The target is the biotin carboxyl carrier protein of acetyl-CoA carboxylase from Thermobifida fusca.

Target sequence: MPATRVITSPVSGHFYRRPKPDAPPFVEEGQRVEAGQTIGMVEAAKQFTEVKSVSSGTLAEFAVHDRQKLAEGDTIARIAEP

Starting minibinder: SAADRREVRRLLRLARLMFTGEEIRPFLRRFRAARRAGASDAELIDLIQDFMVAQMREFGYDVPDDQ

A model of the two together, with the target as the first chain:
């Protein structure tokens, strides 16, 4: 019954799920998210791009590590719709 | 330009998402001073980007140099 949506990186760069290394992430795995909610950020060459959920649901898992280098289109996270 | 003005606003919103008031307040003073001194929106964009990179490095992130 639940559907899963995949969130992909909008750009190449380094993924950050948290604003600081010692802070909680923007969204925890298992946490409810709304469509358009920021779940992370990608940085390249001083350009900062928000990564937003495409749907409402639960952030089931991050598919990438914090600070991981990404290519455009790489899977970042999975959202489980209720 | 209008595009540059929109980017300034976007970056400030993102910076407020990433940083606490204590972390951002000294930068906001510099930002306002630069704006009063006549900095262009393009110059303000550079200022915000440099602050964000510098602050992330202060937190211990290994933000790559563009060299």
């Amino acid at each position: 019954m639940p559907a899963t949506r995949v969130i992909t990186s909008p750009v190449s760069g380094h993924f950050y799920r948290r604003p600081k290394p010692d802070a909680p992430p923007f969204v925890e795995e298992g946490q409810r998210v709304e469509a358009g909610q920021t779940i992370g950020m990608v940085e390249a060459a001083k350009q900062f791009t928000e990564v937003k959920s495409v749907s409402s649901g639960t952030l089931a898992e991050f598919a990438v590590h914090d600070r991981q280098k990404l290519a455009e289109g790489d899977t970042i996270a999975r959202i489980a719709e209720p | 330009s209008a595009a540059d003005r929109r980017e300034v606003r976007r970056l400030l919103r993102l910076a407020r998402l990433m940083f606490t008031g204590e972390e951002i307040r000294p930068f906001l003073r510099r930002f306002r001073a630069a704006r009063r001194a006549g900095a262009s929106d393009a110059e303000l964009i550079d200022l915000i980007q440099d602050f964000m990179v510098a602050q992330m490095r202060e937190f211990g992130y290994d933000v790559p140099d563009d060299q």

All structures and outcomes here are computed, by modelling each complex and comparing the predicted interfaces, and none is measured.

## Positions 14, 56 and 61

What does L14->G/M56->Q/Y61->F do? Binder L14 touches target E50, M56 rests on target Y16, M41 and F48, and Y61 lies against target Y16, R18 to P21 and R67.

The variant is a poorer predicted binder than the start, which remains the incumbent. It finds no reliable placement, perhaps because two nonpolar contacts are weakened at once.

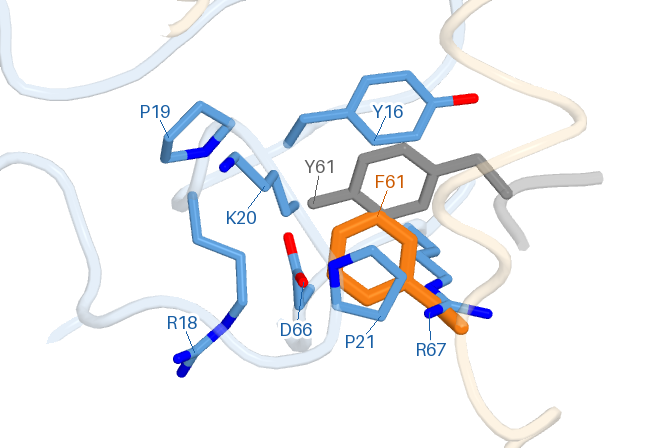
Y61->F, overlaid on the starting pose near target Y16, K20 and R67, with the old side chain gray, the new orange and target residues blue. Dashes in these pictures mark polar contacts in a single prediction; the text follows the consensus of the predictions, so the two can differ.

## Positions 17, 43 and 61

How does L17->F/E43->Q/Y61->W fare? Binder L17 sits on target F26 and T38, binder E43 has no lasting contact, and Y61 covers the patch around target P19.

This is a better predicted binder and becomes the incumbent. F17 keeps leucine's partners, while W61 adds target D66 and a hydrogen bond to the target's P19 backbone. Broader rings may cover these surfaces more fully, though no substitution can be credited alone.

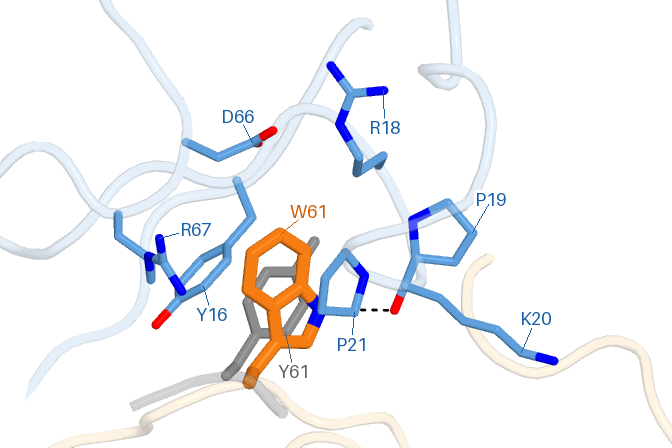
Y61->W among target Y16, R18 to P21, D66 and R67.

## Position 59

What follows from F59->N, where the binder's phenylalanine leans on target K20?

A far better predicted binder results, and it takes over as incumbent. N59 still touches K20, binder E23 regains a salt bridge to K20 lost in the previous variant, and binder R10 forms one with target E50. A compact polar group probably suits the lysine's surroundings better than a ring.

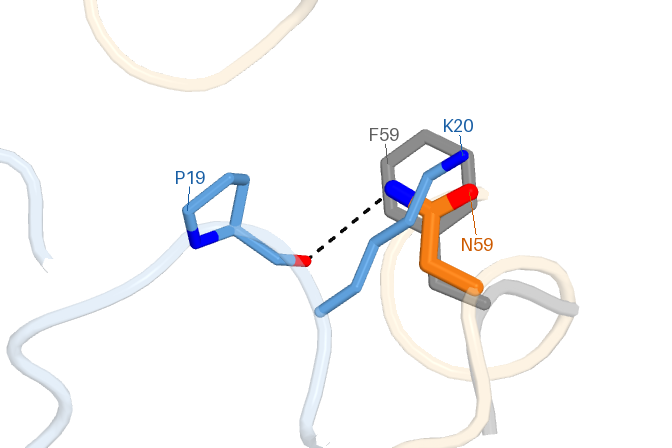
F59->N beside target P19 and K20.

## Position 22

Does E22->P matter, given that binder E22 has no steady target partner?

It gives a poorer predicted binder. Proline makes no contact either, but binder E23 loses target K20 and binder D66 no longer rests on target A45. Proline may distort the second helix, which holds E23.

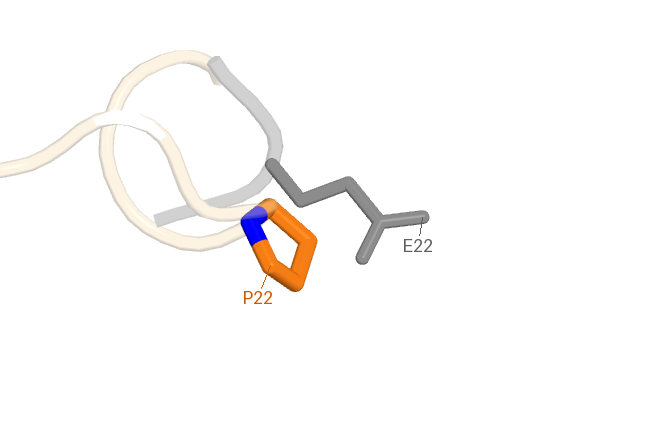
E22->P, with no target residue near enough to draw.

## Positions 17, 23 and 50

What about F17->Y/E23->L/D50->E? Binder F17 contacts target F26 and T38, while E23 and D50 form salt bridges with target K20 and K46, respectively.

The incumbent stays, as this is a far poorer predicted binder, with no dependable pose. Burying a hydroxyl or removing a charge could be responsible, but the effects cannot be separated.

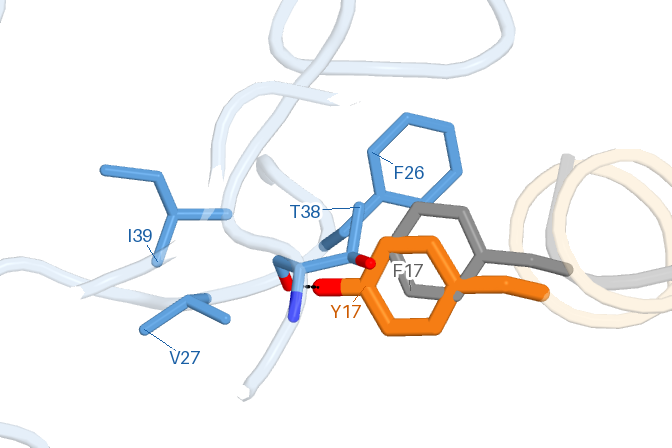
F17->Y near target F26, V27, T38 and I39.

## Position 50

What happens when D50->I removes the binder's acid paired with target K46?

The variant is about as good a predicted binder, and the incumbent is kept. Isoleucine only grazes K46, so this salt bridge seems dispensable, perhaps because water competes well for such charges.

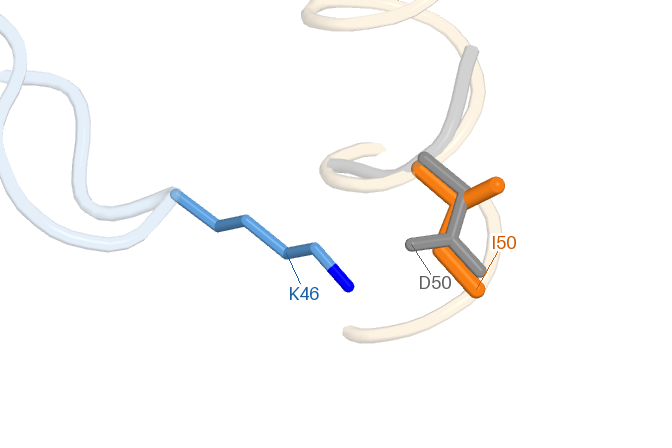
D50->I beside target K46.

## Positions 17, 59 and 61

How does F17->K/N59->D/W61->Y compare? Binder F17 lies on target F26 and T38, N59 touches target K20, and W61 spans the patch around target P19.

It is a poorer predicted binder, despite new salt bridges from K17 to target E50 and D59 to target K20. Position 17 leaves target F26, Y61 lacks tryptophan's hydrogen bond to target P19, and binder R10 loses E50. The added charges apparently do not repay these losses.

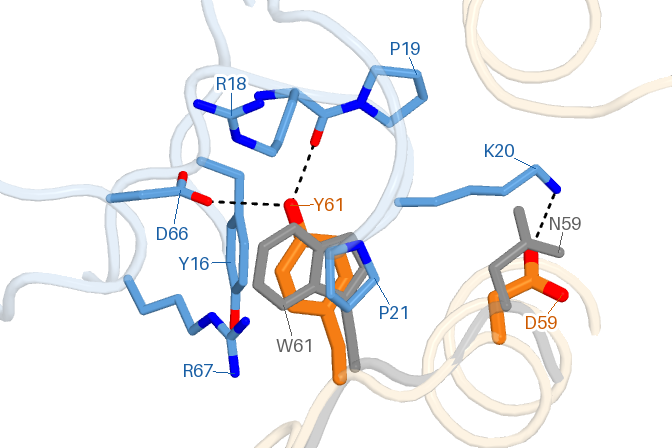
W61->Y and N59->D near target Y16, P19, K20 and R67.

## Position 59

What does N59->H do to the binder's contact with target K20?

Histidine makes for a poorer predicted binder. It keeps K20 and hydrogen-bonds to the target's P19 backbone, but binder E23 loses its salt bridge and W61 its bond to the target's R18 backbone. As with phenylalanine, a ring may be too bulky here.

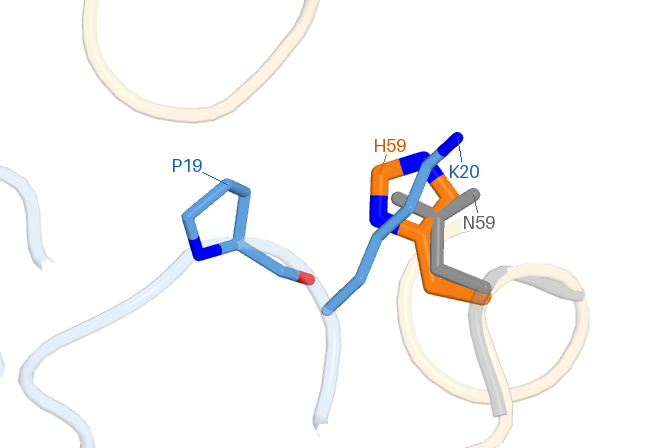
N59->H beside target P19 and K20.

## Position 11

Binder L11 only brushes target F48, so what comes of L11->Q?

The result is a far poorer predicted binder. Q11 hydrogen-bonds to the F48 backbone, yet binder R10 loses target E50 and binder D66 no longer rests on target A45. Leucine may help seat the first helix in a way glutamine cannot.

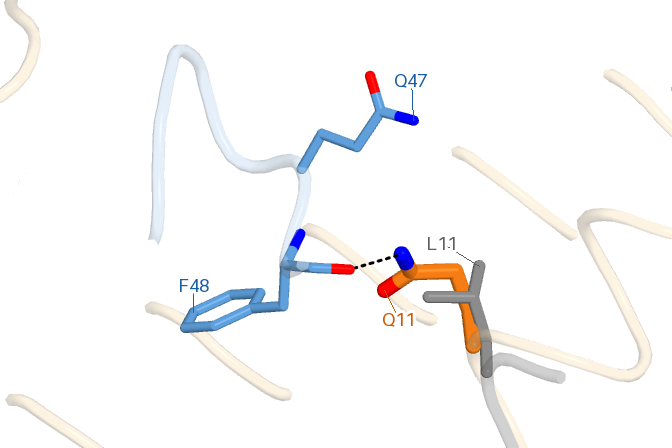
L11->Q beside target Q47 and F48.

## Position 61

What is the effect of W61->V? The binder's tryptophan touches target Y16, R18 to P21, D66 and R67, and hydrogen-bonds to the R18 and P19 backbone.

Valine yields a far poorer predicted binder with no convincing placement. It is probably too small to span this patch, and its side chain cannot donate a hydrogen bond.

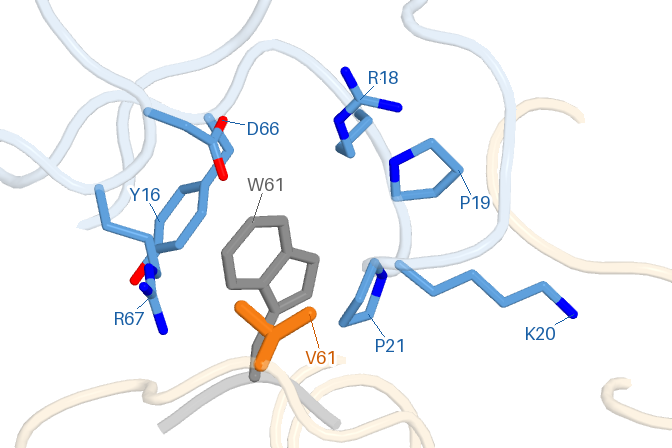
W61->V amid target Y16, R18 to P21, D66 and R67.

## Position 59

How does N59->A, trimming the binder's side chain against target K20, turn out?

This variant is a far poorer predicted binder. Alanine still touches K20, while W61 loses its bond to the target's R18 backbone. Small size alone seems insufficient, suggesting that asparagine's polar group matters.

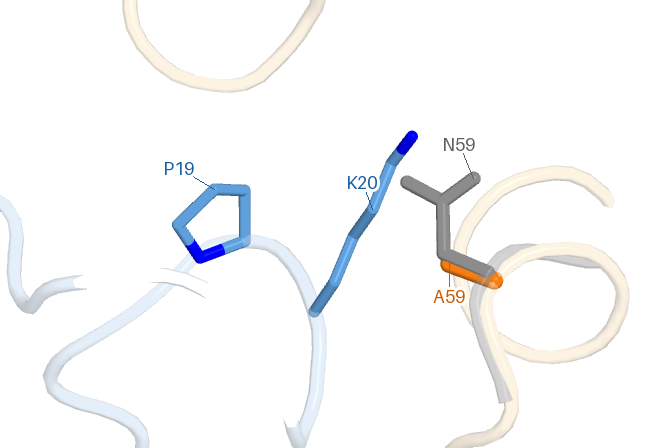
N59->A beside target P19 and K20.

## Positions 23, 63 and 66

What does E23->D/V63->A/D66->N bring? Binder E23 pairs with target K20, V63 skims target Y16 and E43, and binder D66 hydrogen-bonds to the backbone of target A45.

It brings a poorer predicted binder. D23 hardly reaches K20, A63 just grazes target R67, and N66 has no stable partner. Several small losses may add up.

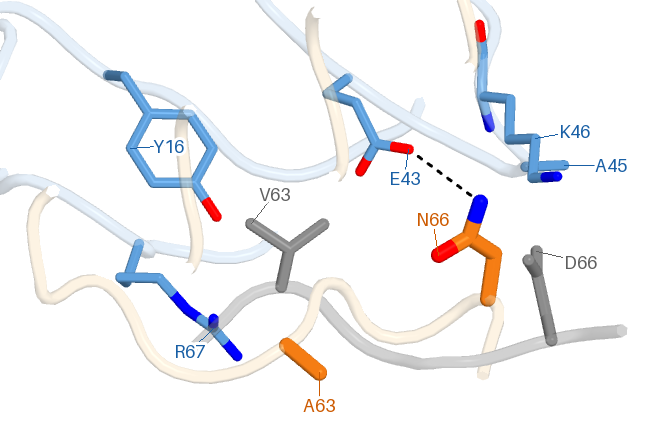
D66->N and V63->A near target Y16, E43, A45, K46 and R67.

## Positions 18, 23 and 66

Where does M18->Q/E23->S/D66->E lead? Binder M18 rests on target M41, E23 pairs with target K20, and binder D66 holds target A45.

The variant is a poorer predicted binder. Q18 adds target F26 and a bond to the target's R18 backbone, which W61 loses. S23 lets go of K20, and E66 trades A45 for a salt bridge with target K46. These exchanges do not single out a cause.

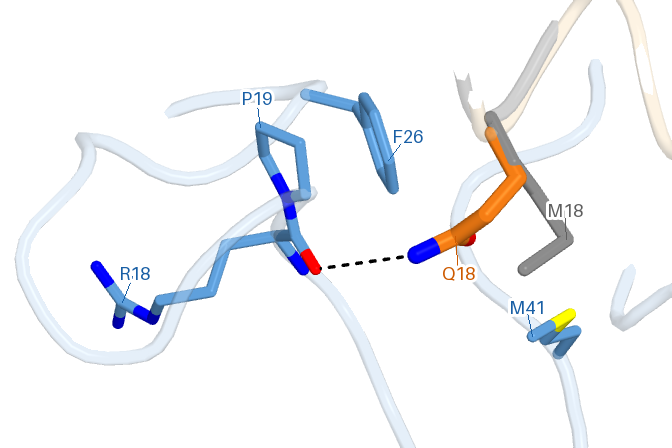
M18->Q near target R18, P19, F26 and M41.

## Positions 21, 26 and 59

What about G21->P/P26->G/N59->D? Binder G21 and P26 have no persistent target contacts, and N59 touches target K20.

This is an essentially equal predicted binder, so the incumbent stands. The two second-helix positions still make no contact, and D59 stays on K20, probably because aspartate resembles asparagine in shape.

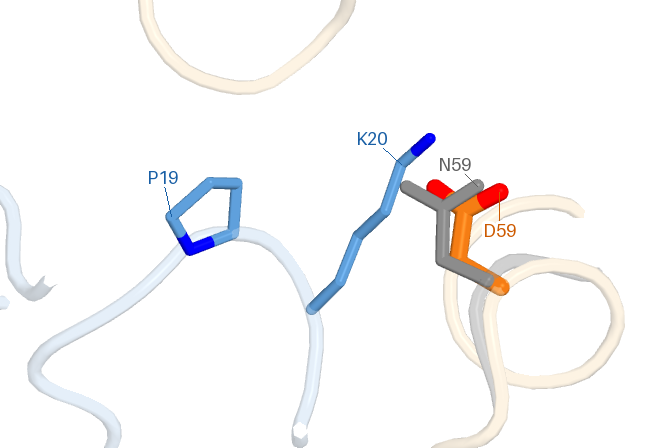
N59->D, from the triple substitution, beside target P19 and K20.

## Position 59

And what does N59->D do alone, at the same binder contact with target K20?

Neither a better nor a poorer predicted binder emerges, and N59 is retained. Aspartate touches K20 without a salt bridge, again suggesting that compact polarity counts more than charge. W61 loses its bond to target R18 here too, so that loss alone is unlikely to explain the histidine and alanine results.

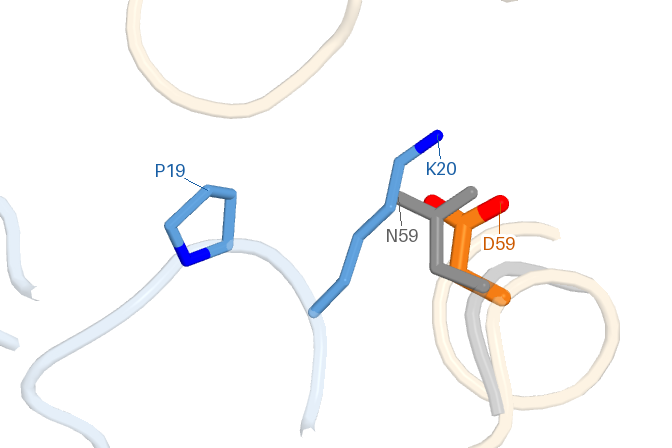
N59->D beside target P19 and K20.

## Positions 4, 17 and 31

How does D4->L/F17->W/F31->H perform? Binder D4 and F31 have no regular target partners, while F17 lies on target F26 and T38.

It is a better predicted binder and replaces the incumbent, although binder E23 loses target K20. W17 extends onto target I39 and G40, while L4 and H31 stay off the interface. The larger ring is a plausible cause, but the other substitutions could contribute through the fold.

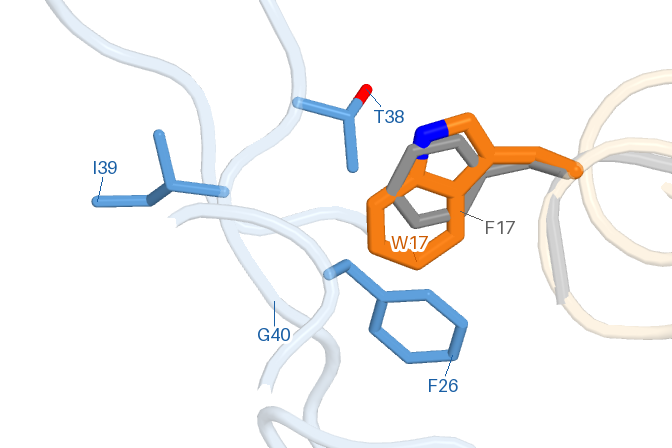
F17->W against target F26, T38, I39 and G40.

## What the target wants

The best design overall carries D4->L/L17->W/F31->H/E43->Q/F59->N/Y61->W and is a far better predicted binder than the start, with a confidently modelled interface.

Final sequence: SAALRREVRRLLRLARWMFTGEEIRPFLRRHRAARRAGASDAQLIDLIQDFMVAQMRENGWDVPDDQ

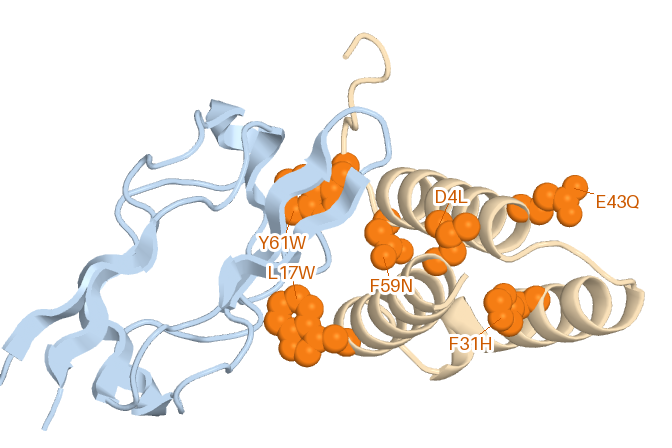
The final complex, with the target pale blue, the binder pale orange and side chains that differ from the start as orange spheres.

The predictions favor tryptophan at two binder positions: 61, across target Y16, R18 to P21, D66 and R67, and 17, over target F26 and T38 to G40. Both arrived alongside other substitutions, and only 61 was also changed alone. Position 59, beside target K20, does best with a compact polar residue, asparagine or aspartate.

Between these sites, binder L14, M18, M52, V53 and M56 form a nonpolar face against target Y16, M41 and F48, though none was tested singly. Salt bridges join binder R10, D50 and D62 to target E50, K46 and R67, respectively, but the one from D50 appears optional.

The predictions argue against valine at binder position 61, a ring or alanine at 59, glutamine at 11 and proline at 22. They also caution against judging a substitution by the polar contacts it adds, since several variants gain these and still fall behind.